Interviewer: The target is Dixin from Protostomia, with this sequence: MERTSTCNNTDGTINKKEKRCSNASNEPFTKVIYFTDRTVTPFMSCINKRLGDVTLRDFKTLFDRPGNFRFHFKSHDPEYGLVKEEILNDDDSLPGVDGKIIAWVEEDLD

The starting design is an antibody Fv: VH: QVQLVQSGAEVKKPGSSVKVSCKASGGTSDNYAISWVRQAPGQGLEWMGRILPILDMANYAQKFQGRVTITADKSTSTAYMELSSLRSEDTAVYYCAREDLGPPSIGGDFGLDVWGQGTAVTVSS VL: DIQMTQSPSSLSASVGDRVTITCRASQSIRYYLSWYQQKPGKAPKLLIYAASRLQSGVPSRFSGSGSGTDFTLTITSLQPEDFATYYCQQVSKLPITFGQGTKVEIK

Co-folded model of the target and the binder:
């Protein structure tokens, strides 16, 4: 069992993710929940960086699927409230809500 | 080991509302979806909606949009379904059911693997 | 909405029989399909998820197959406790939908 795998419940998604994602007591982590366009149930995993330091590159490494995808992230806009924000640059940090990254991944069929 | 325990049967008049509770025991994880599924006498299963407590996100079947509200109280591990403007055709057994959120690997547990015992709601004049 | 159509609506069978039940989706759901068993007065019980994966604690005489739009639940050597109604369910798109059910009765 890898250290980061404690965020992605290995035996069919049972247990508290935050404790399992942070087996190293002082390492920061960010819970990541993402939807794909193939099913209604989101996936949950973890990235071992604090929220402000997580980049699109980190998310793509977690996602690790061949193909072209578009990535939208839940974000708080001061004027409009909760919005979906598309992130394109791999080095951009990802927005979070309530300490979590919430994403929608769709296949880019163009 | 997780169990879902629902509130008891109710008899309601047309035009009123009903609120059914669904309390999870045996776990405190918020990594699940709670769906509400009803079954009228002699009929099949009908999905009404769900809540994802970790996301504070609810989804509703269009048939019930505007009449159903699904909420969750994470501090008590309890989900609620409220159905308003009741009619006789709302007479049914109402189930809550849990689905674990999938792991990052493809093929996680996608299914309603834990069900409440059901709550009979009778709507009659 | 994705319509799920089960066939047959009911069937009669004897203990020891092989039973097959089909489920057709109105559009592709890949393998995002589950099968449930329900006995009178009881909540449904998950048998199969992801089209073909057997839920923990479910006897191996149950199996699921198919992908895309056409799916099958098979019970090899039917047992007395298998007389029930069976439902398929898709979880590919909202709203989540069930088939109308297949009642398996004793002959």
């Amino acid at each position: 069992m890898e250290r980061t795998s404690t965020c992605n419940n290995t035996d069919g998604t049972i247990n508290k993710k935050e404790k399992r994602c942070s087996n190293a007591s002082n390492e920061p982590f960010t819970k990541v929940i993402y939807f794909t366009d193939r099913t209604v149930t989101p996936f949950m995993s973890c990235i071992n960086k604090r929220l402000g330091d997580v980049t699109l590159r980190d998310f793509k490494t977690l996602f690790d699927r061949p193909g072209n995808f578009r990535f939208h992230f839940k974000s708080h806009d001061p004027e409009y409230g909760l919005v979906k924000e598309e992130i394109l640059n791999d080095d951009d940090s990802l927005p979070g809500v309530d300490g979590k990254i919430i994403a929608w991944v769709e296949e880019d069929l163009d | 080991q997780v169990q879902l325990v629902q509130s008891g049967a109710e008899v309601k008049k047309p035009g009123s509302s009903v609120k059914v509770s669904c309390k999870a025991s045996g776990g405190t994880s918020d990594n699940y979806a709670i769906s509400w599924v009803r079954q009228a006498p002699g009929q099949g299963l009908e999905w009404m909606g769900r809540i994802l407590p970790i996301l504070d996100m609810a989804n509703y079947a269009q048939k019930f949009q505007g009449r159903v509200t699904i909420t969750a109280d994470k501090s008590t591990s309890t989900a609620y379904m409220e159905l308003s403007s009741l009619r006789s055709e709302d007479t049914a057994v109402y189930y809550c059911a849990r689905e674990d959120l999938g792991p990052p690997s493809i093929g996680g547990d996608f299914g309603l693997d834990v069900w409440g015992q059901g709550t009979a709601v009778t709507v009659s004049s | 909405d994705i319509q799920m159509t089960q066939s047959p609506s009911s069937l009669s069978a004897s203990v020891g029989d092989r039973v097959t039940i089909t489920c057709r989706a109105s559009q592709s759901i890949r393998y995002y399909l589950s099968w449930y068993q329900q006995k009178p007065g009881k909540a449904p019980k998950l048998l199969i998820y992801a089209a073909s994966r057997l839920q923990s604690g479910v006897p191996s005489r149950f199996s699921g197959s198919g992908s895309g739009t056409d799916f099958t639940l098979t019970i090899t050597s039917l047992q007395p406790e298998d007389f029930a109604t069976y439902y398929c369910q898709q979880v590919s798109k909202l709203p989540i939908t069930f088939g109308q059910g297949t009642k398996v009765e004793i002959k």

How does it sit on the target?

Designer: Every structure and outcome here is predicted by computation, not measured in a laboratory. Numbering runs sequentially along each chain. Antibody residues are labelled heavy or light, and the others are the target's.

The light chain holds a target loop. Light Val91 and light Ser92 make hydrogen bonds along Arg38, Thr39 and Val40, while light Leu94 and light Ile96 rest against Val40. Heavy Arg50 bonds to the Val40 backbone, and heavy Glu99 to Thr41. Nearby, CDR-H2 covers a hydrophobic patch of target strand residues, Ile33, Phe35 and Ile102.

Interviewer: Each trial starts from the best design so far, the parent. What happens with light Leu94 to Asn and light Pro95 to Leu?

Designer: The original leucine lies against Val40, and the proline has no steady contact. Predicted affinity falls sharply, and no reliable pose emerges. A polar amide may suit Val40 poorly, or losing proline may reshape CDR-L3.

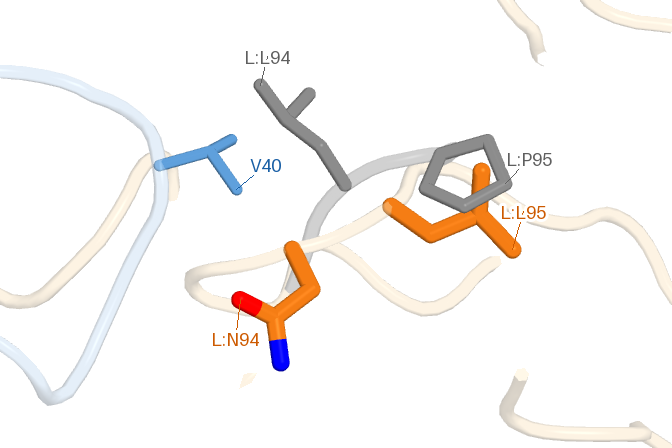
Light Leu94 to Asn and light Pro95 to Leu are overlaid on the parent's pose near Val40, with old side chains gray, new ones orange and target residues blue. Each close-up shows one of several predicted models, with close polar atoms joined by dashes; the discussion ignores those that don't recur across predictions.

Interviewer: What about heavy Pro104 to Ile, light Val91 to Asp and light Leu94 to Asn?

Designer: The proline touches Ser45, the valine's backbone bonds to Thr39 and Val40, and the leucine meets Val40. Predicted affinity is far lower. The complex cannot be placed with confidence, so I can only suspect that charge and polarity are costly beside nonpolar Val40.

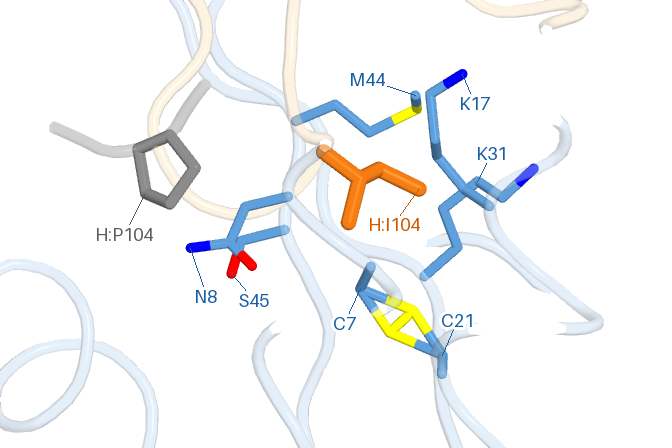
Heavy Pro104 to Ile is overlaid on the parent's pose, with target residues including Met44 and Ser45.

Interviewer: And heavy Ile106 to Pro with light Tyr31 to Arg?

Designer: The isoleucine grazes Phe43, and the tyrosine has no stable partner. Predicted affinity rises, making this the parent. The pose shifts, but neither new residue holds the target steadily, so contacts don't explain the gain. Proline might stiffen CDR-H3.

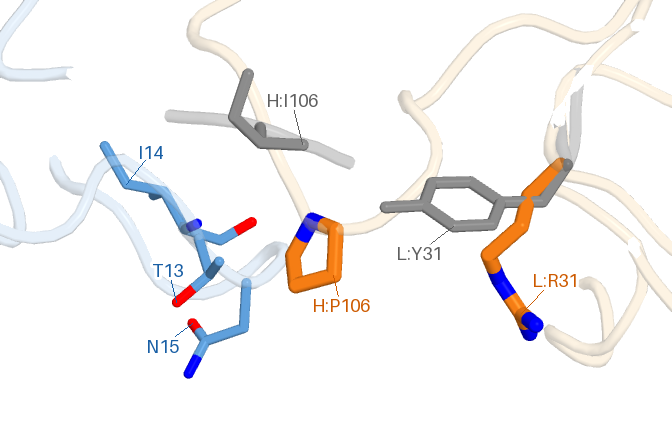
Heavy Ile106 to Pro and light Tyr31 to Arg appear in the new pose with target Thr13, Ile14 and Asn15.

Interviewer: How do heavy Leu55 to Ile, light Val91 to Met and light Leu94 to Phe fare?

Designer: Heavy Leu55 covers Ile33, Phe35 and Ile102, while the light pair holds Thr39 and Val40. Predicted affinity is higher, and all three swaps carry forward. Each keeps its predecessor's partners, while the pose adjusts and heavy Ile54 trades Ile33 for Lys31. The new hydrophobic shapes may fit more closely, though no single swap can take the credit.

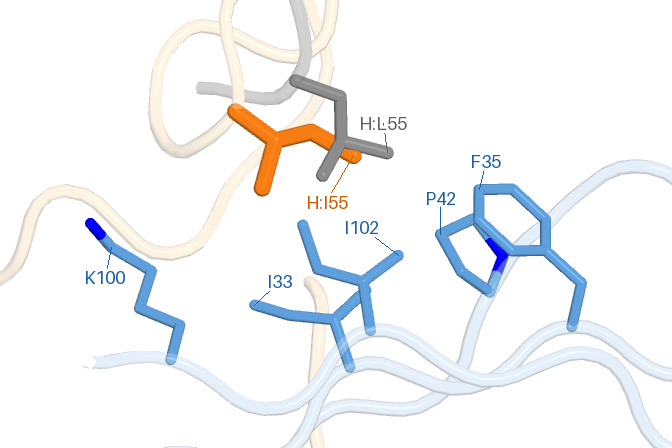
Heavy Leu55 to Ile is shown with target Ile33, Phe35 and Ile102.

Interviewer: What follows from heavy Arg50 to His and heavy Pro104 to Arg?

Designer: Heavy Arg50 bonds to the Val40 backbone, and the proline now leans on Tyr34 and Phe43. Predicted affinity falls. Histidine makes no lasting contact, the new arginine only brushes Phe43, and heavy Gly102 loses its backbone bond with Met44 as the pose moves. Histidine is probably too short to replace arginine, although either swap could be responsible.

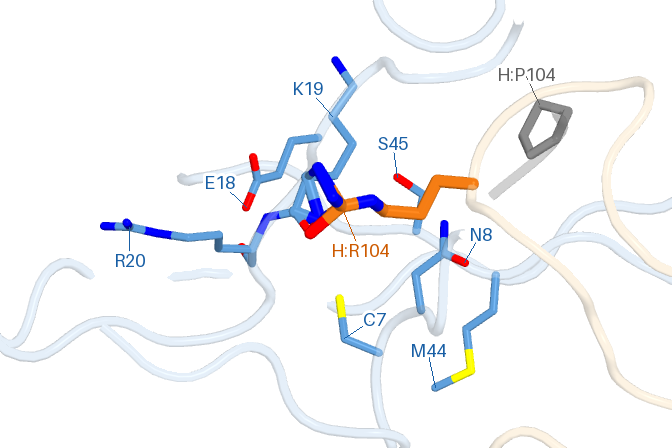
Heavy Pro104 to Arg appears in the new pose, with target residues including Glu18, Met44 and Ser45.

Interviewer: And heavy Ile54 to Phe with heavy Leu101 to Pro?

Designer: The isoleucine touches Lys31, Met44 and Lys100, and the leucine sits on Pro42. The pair lowers predicted affinity. In a shifted pose, phenylalanine meets Ile33 and Met44, and proline meets Pro42 and Met44. The ring may be too bulky, or proline may restrict the loop unfavorably.

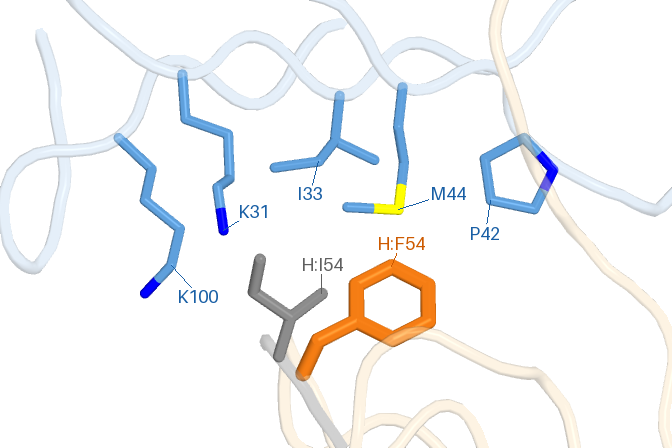
Heavy Ile54 to Phe is shown with target Lys31, Ile33, Met44 and Lys100.

Interviewer: What about heavy Leu101 to Ile and light Tyr49 to Phe?

Designer: The leucine rests on Pro42, while the tyrosine, a framework residue, skims Lys16. Predicted affinity is about the same, so the parent stays. Isoleucine keeps Pro42 and adds a backbone bond with Met44, and phenylalanine has no steady contact. These conservative swaps seem to preserve what matters.

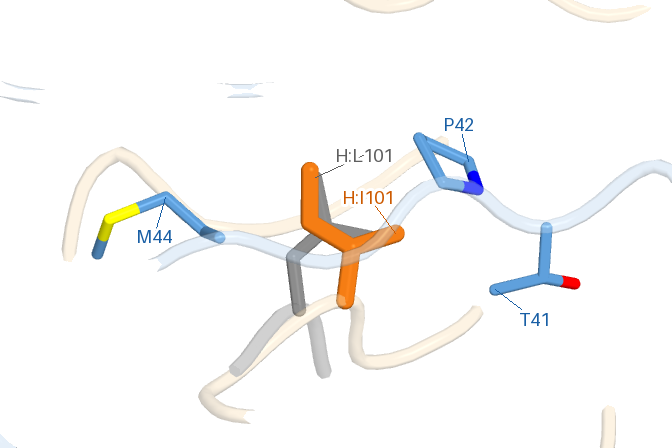
Heavy Leu101 to Ile is shown with target Thr41, Pro42 and Met44.

Interviewer: Take heavy Pro104 to Val, light Tyr32 to Phe and light Ser92 to Asn.

Designer: The proline contacts Tyr34 and Phe43, light Tyr32 lies along Arg38 and Thr39, and the serine bonds to the Arg38 backbone. Predicted affinity falls steeply. Valine and phenylalanine lose steady contact, and asparagine only grazes the target loop. Light Arg30 picks up a bond to the Arg38 backbone, but light Met91 loses its bond to Thr39, and heavy Gly102 its bond to Met44. Together, the swaps appear to pull the interface out of alignment.

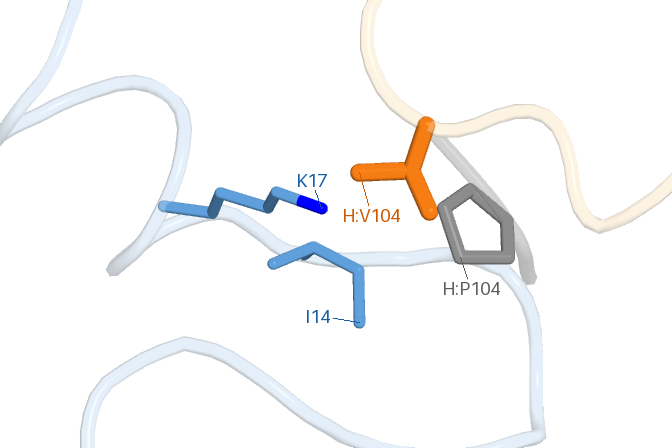
Heavy Pro104 to Val appears in the new pose with target Ile14 and Lys17.

Interviewer: What do light Tyr32 to Val and light Phe94 to Ala do?

Designer: The tyrosine covers Arg38 and Thr39, and the phenylalanine covers Val40. Predicted affinity hardly changes, and the parent is retained. Both smaller residues only just reach those partners, but light Met91 now presses against Val40, which may compensate. Neither ring seems essential here.

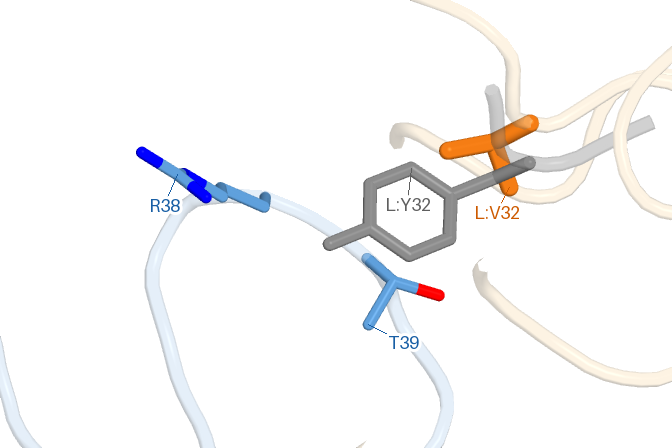
Light Tyr32 to Val is shown with target Arg38 and Thr39.

Interviewer: And heavy Phe110 to Trp with light Tyr49 to Val?

Designer: The phenylalanine has no regular partner, and the tyrosine brushes Lys16. Predicted affinity stays roughly level, so neither swap is kept. Tryptophan reaches Thr41, valine holds nothing, and light Ser92 gains a backbone bond with Val40 in a shifted pose. Added contacts alone do not guarantee a gain.

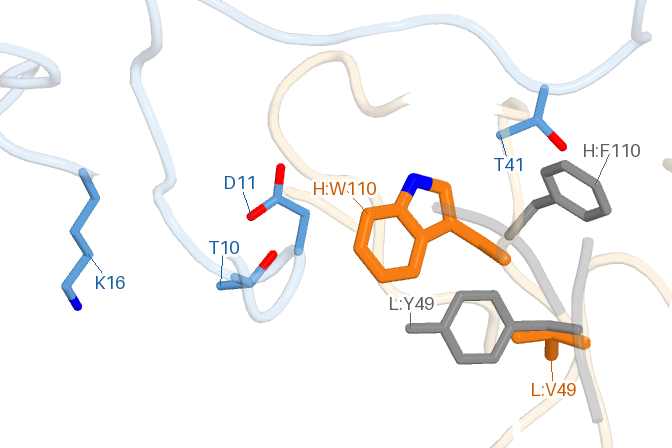
Heavy Phe110 to Trp and light Tyr49 to Val are shown with target Thr10, Asp11, Lys16 and Thr41.

Interviewer: How about heavy Gly107 to Ser and heavy Phe110 to Gly?

Designer: Neither original residue touches the target consistently. Predicted affinity rises, and this becomes the parent. Serine has no steady contact, and the new glycine grazes Thr41. As the pose shifts, light Ser92 gains the backbone bond with Val40, while heavy Ile54 leaves Lys31 and heavy Gly102 loses its Met44 bond. The tryptophan variant gained that same Val40 bond without benefit, so it cannot be the whole explanation. CDR-H3 may simply settle more comfortably.

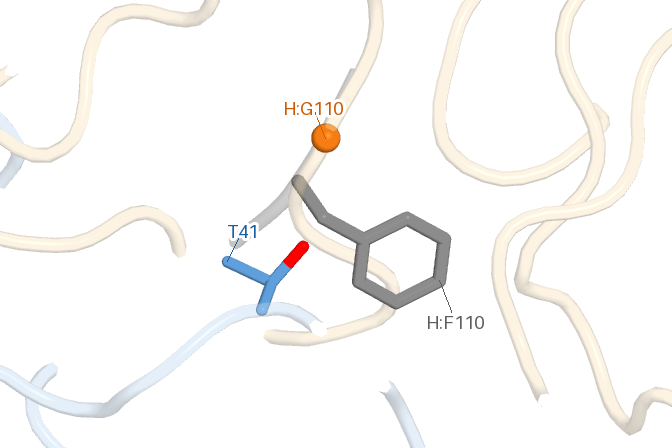
Heavy Phe110 to Gly is shown with target Thr41.

Interviewer: What happens with heavy Pro106 to Ile, light Met91 to Val and light Phe94 to Leu?

Designer: All three restore starting residues. The proline has no stable contact, the methionine's backbone bonds to Thr39 and Val40, and the phenylalanine meets Val40. Predicted affinity is lower. Isoleucine reaches Arg20, and both light positions keep their partners. Heavy Gly102 regains its Met44 bond, but light Ser92 loses its Val40 bond, suggesting that the target loop is seated less well.

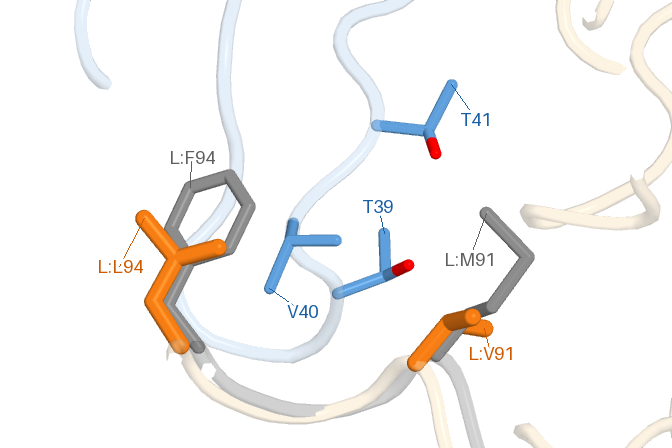
Light Met91 to Val and light Phe94 to Leu are shown with target Thr39, Val40 and Thr41.

Interviewer: And heavy Gly102 to Ser with light Phe94 to Ser?

Designer: In this parent the glycine has no steady partner, while the phenylalanine lies against Val40. Predicted affinity falls. Heavy Ser102 finds no partner and light Ser94 scarcely reaches Val40, although heavy Arg50 and light Met91 close in on it. Since alanine was tolerated at light 94 in an earlier parent, polarity is a likelier problem than size. Losing the flexible glycine could also matter.

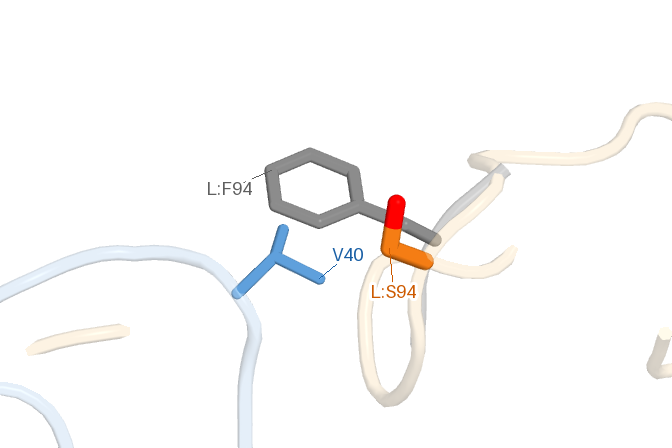
Light Phe94 to Ser is shown with target Val40.

Interviewer: What about light Met91 to Val and light Phe94 to Leu on their own?

Designer: The methionine bonds through its backbone to Thr39 and Val40, and the phenylalanine touches Val40. Predicted affinity is much lower. Those contacts survive, but the pose moves, light Ser92 loses its Val40 bond and heavy Leu52 leaves Phe35. The pair therefore matters, probably by setting how both chains sit. The fall was smaller with heavy Ile106 also present, so that position's value seems to depend on context.

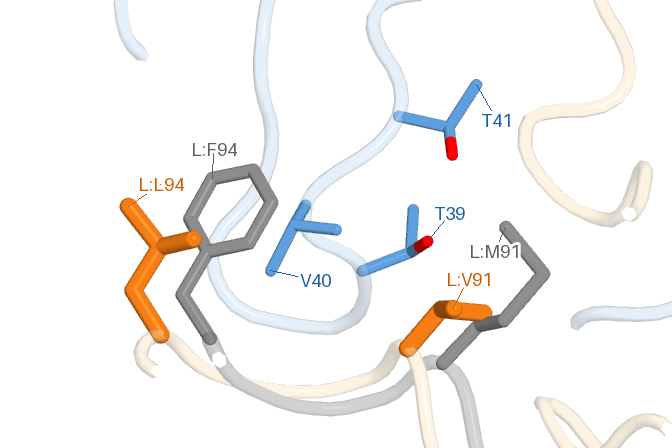
Target Thr39, Val40 and Thr41 are drawn beside light Met91 to Val and light Phe94 to Leu.

Interviewer: How do heavy Arg50 to Lys, heavy Ile55 to Lys and light Phe94 to Met fare?

Designer: The arginine bonds to the Val40 backbone, the isoleucine covers Ile33, Phe35 and Ile102, and the phenylalanine meets Val40. There is a large fall in predicted affinity, with no trustworthy pose to inspect. Placing charged lysine on the hydrophobic patch is a plausible cause, but that swap is not isolated.

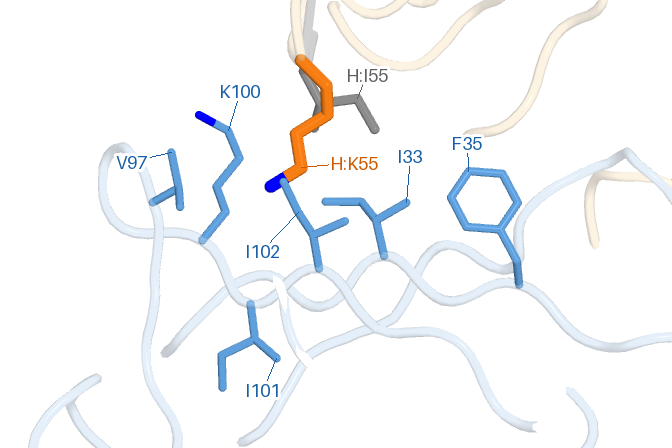
Heavy Ile55 to Lys is overlaid on the parent's pose near target Ile33, Phe35 and Ile102.

Interviewer: And heavy Ile55 to Leu, light Tyr32 to Trp and light Ile96 to Val?

Designer: Heavy Ile55 sits on that patch, the tyrosine on Arg38 and Thr39, and light Ile96 on Val40. Predicted affinity falls a long way. Leucine keeps the patch, tryptophan bonds to the Arg38 backbone and touches Thr39, and valine only skims Val40. Heavy Ile54 also slides from Met44 to Ile33. The larger ring may displace the antibody, or the shorter valine may loosen its hold, even though light Met91 moves against Val40.

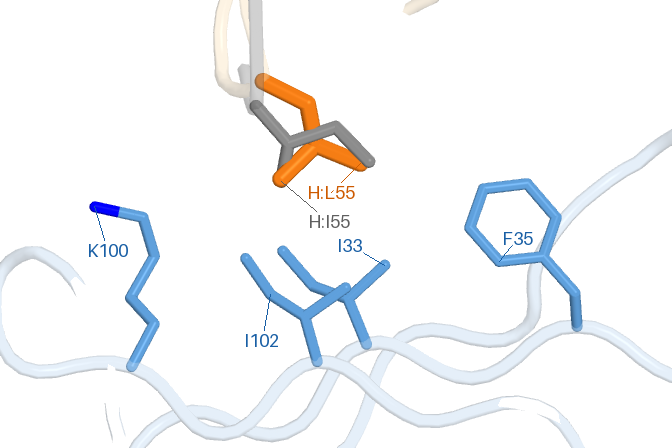
Heavy Ile55 to Leu is shown with target Ile33, Phe35, Lys100 and Ile102.

Interviewer: Which design comes out best overall?

Designer: It carries heavy Leu55 to Ile, Ile106 to Pro, Gly107 to Ser and Phe110 to Gly, plus light Tyr31 to Arg, Val91 to Met and Leu94 to Phe. Its predicted affinity is far higher than the starting design's, with moderate confidence in the modelled interface. Its sequence is: VH: QVQLVQSGAEVKKPGSSVKVSCKASGGTSDNYAISWVRQAPGQGLEWMGRILPIIDMANYAQKFQGRVTITADKSTSTAYMELSSLRSEDTAVYYCAREDLGPPSPSGDGGLDVWGQGTAVTVSS VL: DIQMTQSPSSLSASVGDRVTITCRASQSIRRYLSWYQQKPGKAPKLLIYAASRLQSGVPSRFSGSGSGTDFTLTITSLQPEDFATYYCQQMSKFPITFGQGTKVEIK

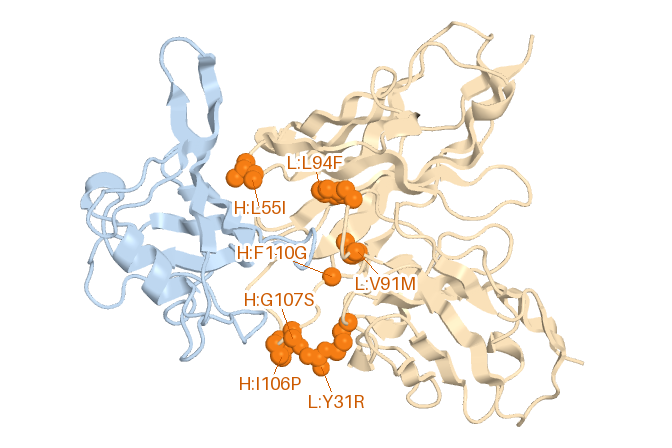
The whole complex shows the target in pale blue and the antibody in pale orange, with changed side chains as orange spheres.

Interviewer: What does this target want from a binder?

Designer: The predictions favor hydrogen bonds along the target loop from Arg38 to Thr41, supplied by long heavy Arg50, acidic heavy Glu99, small light Ser92 and the backbone of light 91. Around Val40 they favor nonpolar side chains, with light Met91 and light Phe94 as a pair beside light Ile96. They also favor aliphatic residues at heavy 52, 54 and 55 over the target strands, and leucine or isoleucine at heavy 101 against Pro42. Bulk is not always needed: light Val32 with light Ala94 is tolerated, and heavy Gly110 with heavy Ser107 helps.

They disfavor variants with polar or charged side chains at light 91, light 94 or heavy 55, larger rings at heavy 54 or light 32, or replacements for heavy Arg50 or light Ser92. These swaps all come in combinations, so each warning about a single position remains an inference.